Client: The target is an ArsR family transcriptional regulator from Bacteroidota, or possibly one domain of it. Where does my 64-residue minibinder sit on it?

Target: MNTSLSIKQVEKISKALGDPYRLKIMKIVSNSESCVQCCDVSAEFNLAQSTMSHHIKQLIDADLLIADKEGRNLKFVVNKEVCTAYADYINSLVL

Starting binder: NPNVATPEDRRIMLRMADEFIDLAEQSGSPEEAEDNLITAAMLQVFVEKGLSYRVFEAFVRSFQ

Predicted structure:
Amino acid sequence: MNTSLSIKQVEKISKALGDPYRLKIMKIVSNSESCVQCCDVSAEFNLAQSTMSHHIKQLIDADLLIADKEGRNLKFVVNKEVCTAYADYINSLVL
Amino acid sequence: NPNVATPEDRRIMLRMADEFIDLAEQSGSPEEAEDNLITAAMLQVFVEKGLSYRVFEAFVRSFQ
């Protein structure tokens, strides 16, 4: 199956993935594991919240994450089609 | 293992997600509403992955 991504789409995806925090977001949303403990919401937490939101919005804008509304809330899933197409593009450079 | 959510961790995080959704509905600014919905969505991701609140808090604090 041929890649369907334009060079502009590839550039946008590459820029969105070119950040250690956004790579971490993608890894967490797609899979991970580990454990324990609890919880307060603070003024410091709220400040970091908007920075997290900014990074997540960049991944959505690049079509790497899908934000799907379910009732009152938002659900994130990795866009497997885009990720697969991007991986195919990268592989084509060396295969 | 301190990074794995207990049943209590999951309950608390889902309750927090609901509170952020409620805050989003009460927000006077579209940006605040969106930030609150995104926070609720990420809490739900951590619950689905079995990650504790401690891991979620460390993750959010890593953004500066």

Consultant: The site is a hydrophobic patch including target Ile28, Met52, Ile56 and Phe76, bordered by polar Gln49, Ser53, Lys57 and Arg72. The binder's second helix lies across it, flanked by the first and third. All structures and changes in binding here are computed, with no measurement to confirm them.

Client: What does Ile38His/Val55Leu do?

Consultant: It is expected to help. In the second helix, His38 keeps isoleucine's contacts with target Ser53, Ile56 and Phe76, gives up Lys57, and adds a hydrogen bond to Ser53. In the third, Leu55 reaches target Val36, where valine had no lasting partner. This candidate alone cannot divide the credit, and both replacements are carried forward.

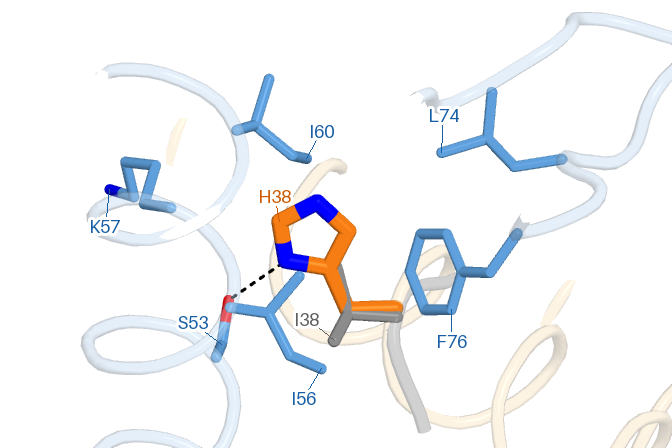
Ile38His near target Ser53, Ile56 and Phe76, with the old side chain gray, the new one orange and target residues blue. Each close-up shows one of several predicted models, with close polar atoms joined by dashes; only those that persist from model to model count as bonds in the text.

Client: How about Glu25Ala/Lys49Glu?

Consultant: It ranks about level with the best design so far and is not kept. Ala25, in the first helix, loses the salt bridge to target Arg72. Glu49, in the second, touches target Asn31 but lacks lysine's hydrogen bonds to it and to the Ser30 backbone. These polar links may be dispensable, unless the two changes offset each other.

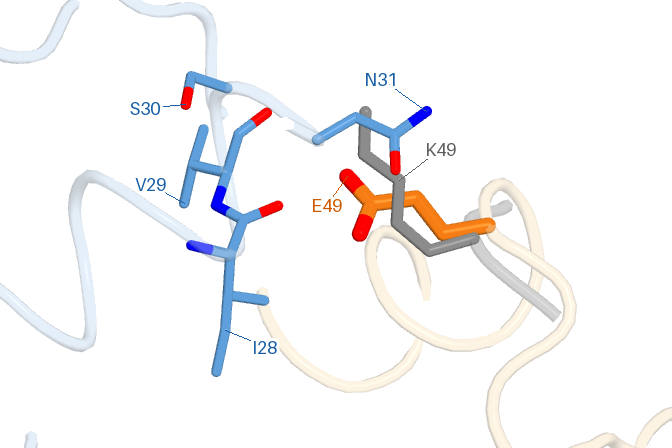
Lys49Glu beside target Ser30 and Asn31.

Client: And Lys49Tyr/Gln64Met?

Consultant: That candidate comes out behind in the prediction. Tyr49 trades lysine's hydrogen bonds for one to the target Val29 backbone. At the binder's tip, Met64 meets target Phe45, Leu47 and Ala48, whereas glutamine only grazed the surface. Binder Ala58 and Arg61 lose contacts, which may outweigh the gains, but either replacement could be responsible.

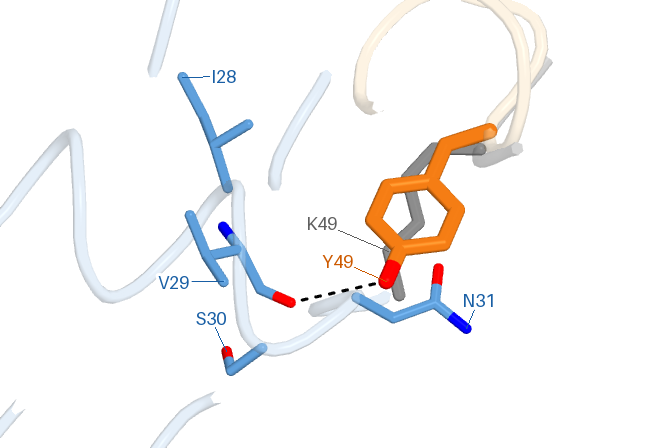
Lys49Tyr with target Val29, Ser30 and Asn31.

Client: What happens with Ile21Phe/Phe46Trp?

Consultant: The prediction is essentially unchanged, so neither stays. Phe21, in the first helix, keeps isoleucine's contacts with target Arg72 and Asn73 and adds Leu74. Trp46, in the second, rests against target Ile28 as phenylalanine did. Binder Leu37 meanwhile loses target Leu74, so the added bulk seems mostly to redistribute contact.

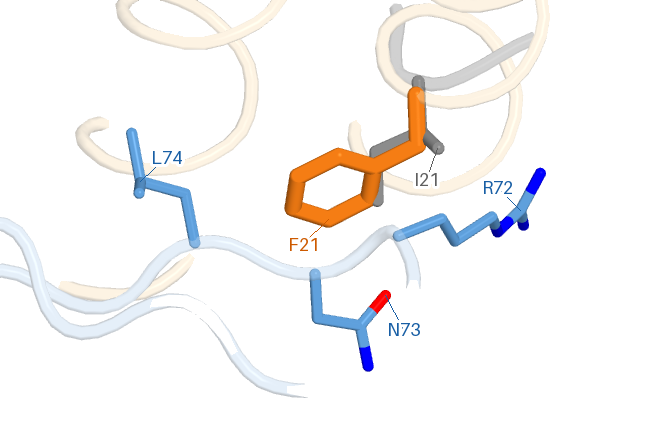
Ile21Phe next to target Arg72, Asn73 and Leu74.

Client: What about Thr39His?

Consultant: It ranks about the same and is not adopted. Threonine in the second helix hydrogen-bonds to target Gln49, while histidine lies against Met52 instead. The binder shifts, losing its Asn36 bond to target Gln49 but bringing its Leu51 and Leu55 against target Val36 and Cys39. Nonpolar gains may balance polar losses.

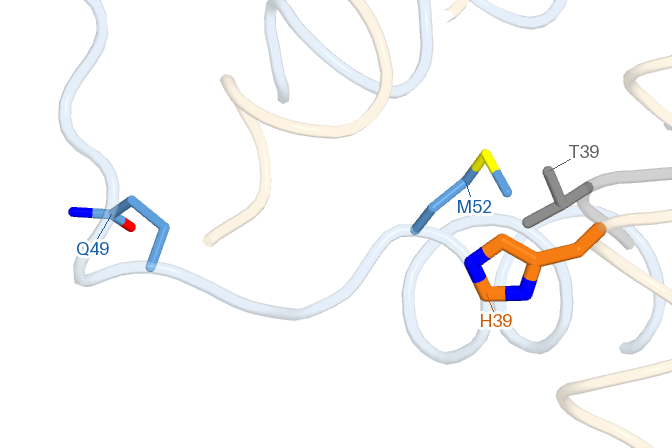
Thr39His with target Gln49 and Met52.

Client: How does Lys49Arg fare?

Consultant: It is a poorer predicted binder. Arginine keeps the positive charge and the hydrogen bond to target Asn31, but bonds to the backbone of Val29 instead of Ser30. The candidate containing Glu49 also lacks that Ser30 bond and holds level, so the contacts don't readily explain this drop.

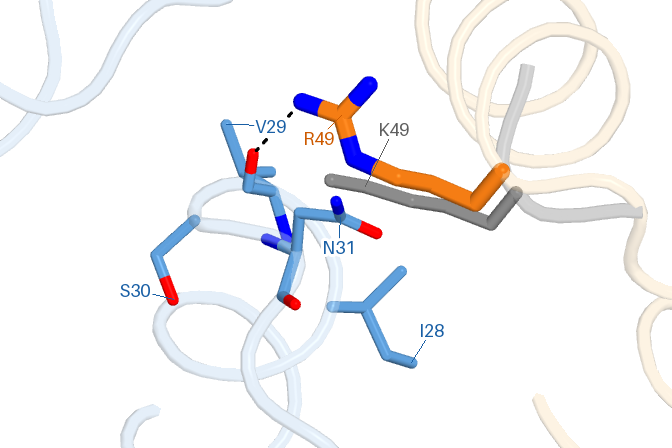
Lys49Arg near target Val29, Ser30 and Asn31.

Client: What is predicted for Glu34Arg/Phe59Tyr?

Consultant: It is expected to hurt a great deal. In the second helix, Arg34 still touches target Lys57, but like charges now meet where there was a salt bridge. In the third, Tyr59 keeps target Ile28 and gains Cys39 while losing Ile25 and Met52. Repulsion and a hydroxyl in hydrophobic surroundings are both plausible causes.

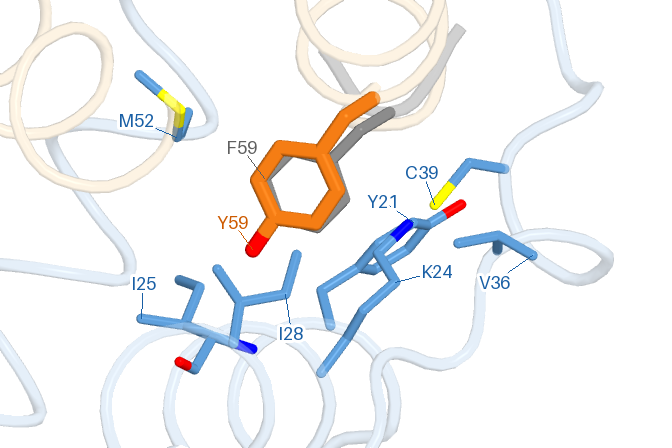
Phe59Tyr among target Ile25, Ile28, Cys39 and Met52.

Client: And His38Ile, which restores the starting residue?

Consultant: It ranks lower. Isoleucine regains contact with target Lys57, and binder Asp35 recovers its salt bridge there, but position 38 no longer hydrogen-bonds to target Ser53. Because binder Leu55 stays, this isolates a benefit of His38, probably its ability to cover a hydrophobic surface while bonding to a neighbouring hydroxyl.

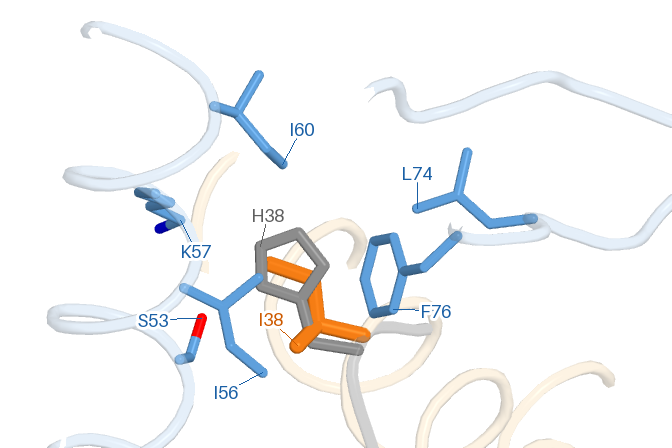
His38Ile beside target Ser53, Ile56, Lys57 and Phe76.

Client: What does Gln44Leu do?

Consultant: This candidate is far inferior by the score. Gln44, in the second helix, hydrogen-bonds to target Asn73, which leucine's side chain cannot do. That loss may matter, but the variant cannot be placed reliably on the target, so its contacts are unknown.

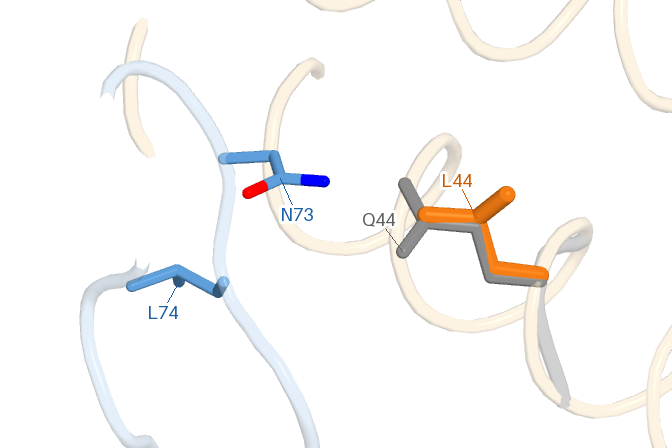
Gln44Leu laid onto the earlier design's pose, near target Asn73 and Leu74.

Client: How about Met42Ile?

Consultant: It comes out ahead in the prediction and becomes the best design so far. From the middle of the second helix, both side chains contact target Met52, Ile56 and Phe76. The branched, less flexible isoleucine may fit this hydrophobic patch at a lower cost in mobility. Elsewhere, binder Phe20 gains target Phe45 and binder Lys49 gains target Ile28 and Ser32, while binder Leu37 loses target Leu74.

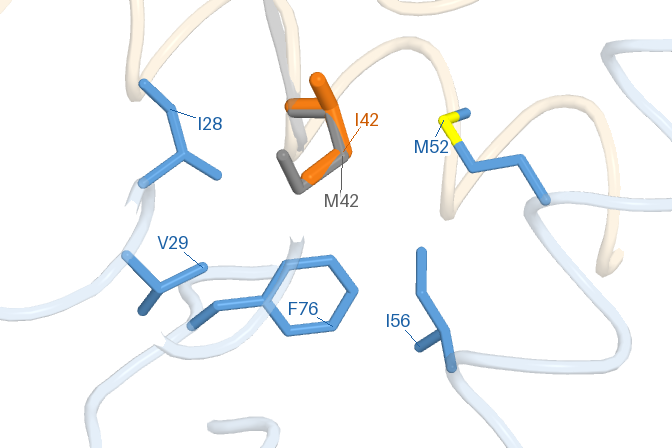
Met42Ile with target Met52, Ile56 and Phe76.

Client: What comes of Glu34Ser/Leu37Lys?

Consultant: It ranks much lower. Neither new side chain in the second helix holds a contact with the target. Leu37 was only brushing target Arg72 and Leu74, whereas Glu34 had the salt bridge to target Lys57, making that the likelier loss, though it is not isolated. Binder Asn36 and Thr39 also lose contacts with target Gln49.

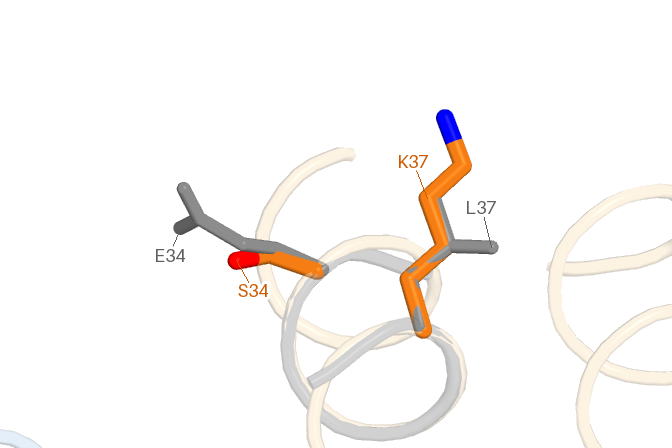
Glu34Ser/Leu37Lys with the old binder laid onto the new pose and no target residue close enough to draw.

Client: And Phe63Pro?

Consultant: That is a better predicted binder, and it is carried forward. In the binder's tail, phenylalanine lay against target Tyr21, Ile25, Thr51, Met52 and His55, while proline touches just Gln49. The pose shifts: binder Asp35, Leu37 and Leu51 gain contact with target Gln49, Leu74 and Val36 respectively, and binder Phe20 and Phe56 leave target Phe45. Proline's own contact doesn't explain the gain; perhaps its constrained backbone favors the new seating.

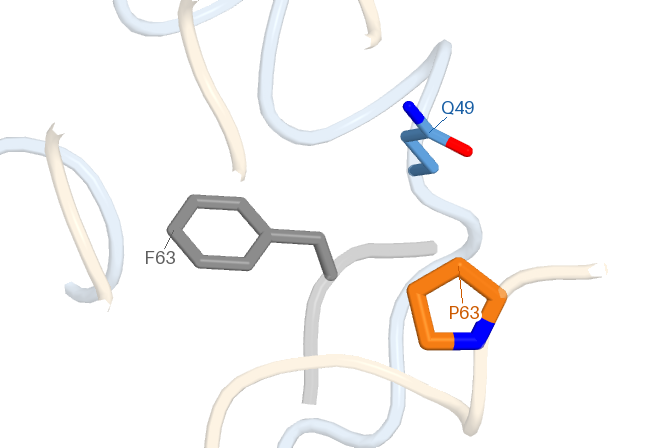
Phe63Pro near target Gln49, with the old binder laid onto the new pose.

Client: Where does Glu25Met/Phe46Lys land?

Consultant: Far behind the best design so far in the prediction, with no dependable placement. It removes the salt bridge to target Arg72 and puts a charge where Phe46 met target Ile28. Earlier candidates containing Ala25 or Trp46 hold level, which casts suspicion on lysine facing a hydrophobic residue without proving it.

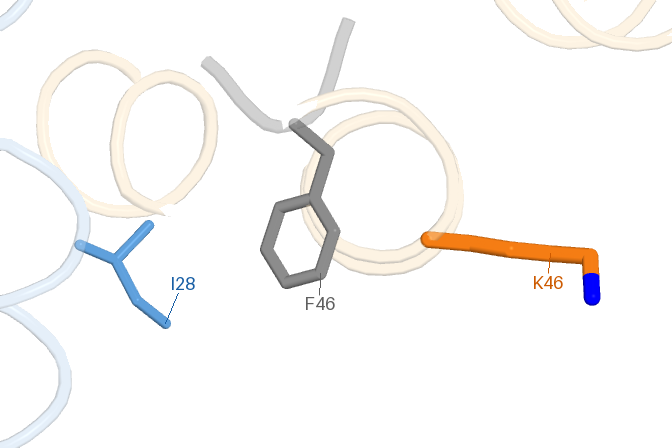
Phe46Lys laid onto the earlier design's pose, beside target Ile28.

Client: What about Gln44Glu?

Consultant: It is expected to hurt badly. The shape hardly changes, but a neutral amide becomes a charged carboxylate, and the binder's position becomes uncertain. Gln44 now only skims target Asn73 and Leu74, so its contacts don't account for so large an effect. Taken with the leucine result, this suggests the amide itself matters.

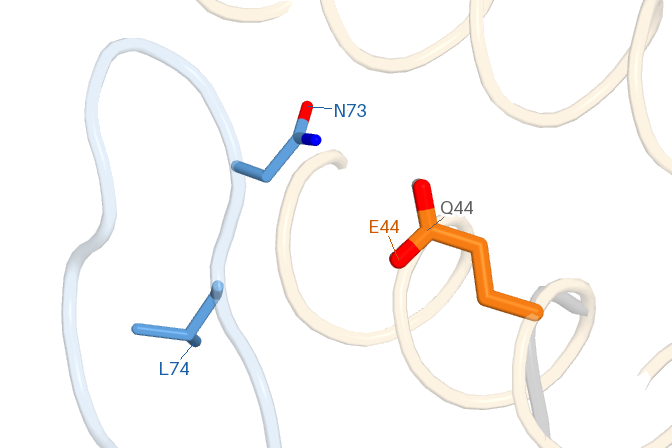
Gln44Glu laid onto the earlier design's pose, near target Asn73 and Leu74.

Client: How does Val60Trp compare?

Consultant: It is a much poorer predicted binder. Just past the third helix, tryptophan touches target Met52 as valine did. However, binder Ala58 loses its backbone hydrogen bond with target Phe45, and binder Asp35 and Thr39 lose packing against target Ser50 and Gln49. The large ring may wedge the surfaces apart.

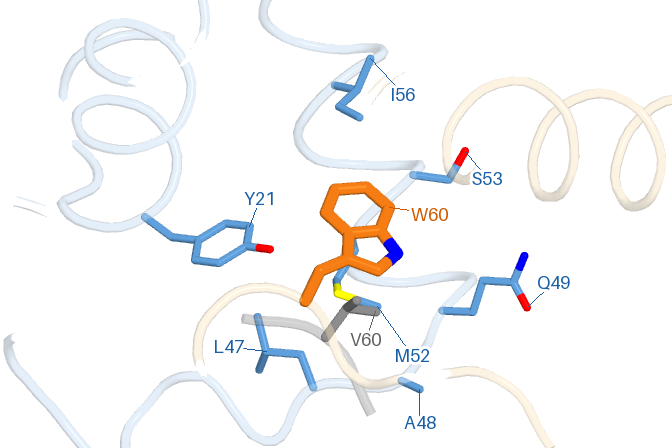
Val60Trp among target Leu47, Ala48, Gln49 and Met52.

Client: What happens with His38Gly?

Consultant: It ranks far lower, and no trustworthy pose emerges. Glycine has no side chain to bond with target Ser53 or cover Ile56 and Phe76, and it tends to destabilize helices. Either could explain why it costs more than isoleucine, which preserves the packing.

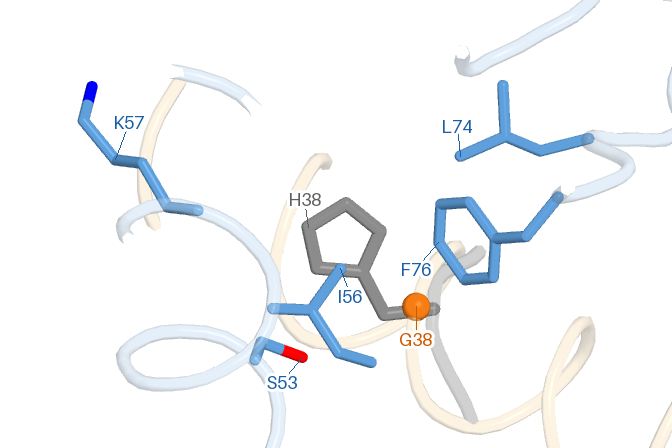
His38Gly laid onto the earlier design's pose, with target Ser53, Ile56 and Phe76.

Client: And Glu34Tyr/Glu57Arg?

Consultant: By the score, it is greatly inferior. Tyr34 touches target Ile60 instead of pairing with Lys57, and binder Asp35 and Asn36 lose their hydrogen bonds to target Gln49. In the third helix, Arg57 finds no stable partner, where glutamate had marginal contact with target Asn46. The missing salt bridge is again a suspect, though again it is not the only change.

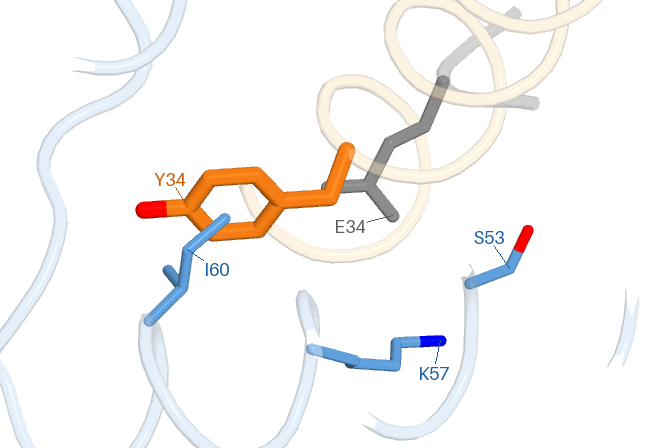
Glu34Tyr near target Ser53, Lys57 and Ile60.

Client: Which design is best overall?

Consultant: The one carrying Ile38His/Met42Ile/Val55Leu/Phe63Pro. It ranks far higher than the start, and its interface is predicted with confidence.

Its sequence: NPNVATPEDRRIMLRMADEFIDLAEQSGSPEEAEDNLHTAAILQVFVEKGLSYRLFEAFVRSPQ

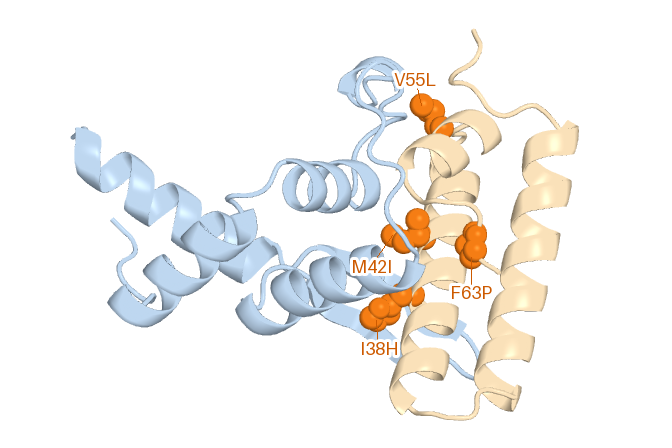
The whole final complex, with the target pale blue, the binder pale orange and side chains that differ from the start as orange spheres.

Client: So what does this target want from a binder?

Consultant: The predictions favor a helix laid across target Met52, Ile56 and Phe76, with a compact, branched hydrophobe at binder position 42 and a histidine at 38 that also bonds to target Ser53. They favor glutamine at binder 44 and, judging only from paired replacements, glutamate at 34 facing target Lys57 and nonpolar rings at 46 and 59 against target Ile28.

In the best model, binder Asp35, Asn36 and Thr39 hydrogen-bond to target Gln49, and the tail does better with valine at 60 and proline at 63 than with the aromatics seen there. The predictions disfavor glycine at binder 38, leucine or glutamate at 44, arginine at 49 and tryptophan at 60, and probably also a charge at 46 or loss of the acid at 34.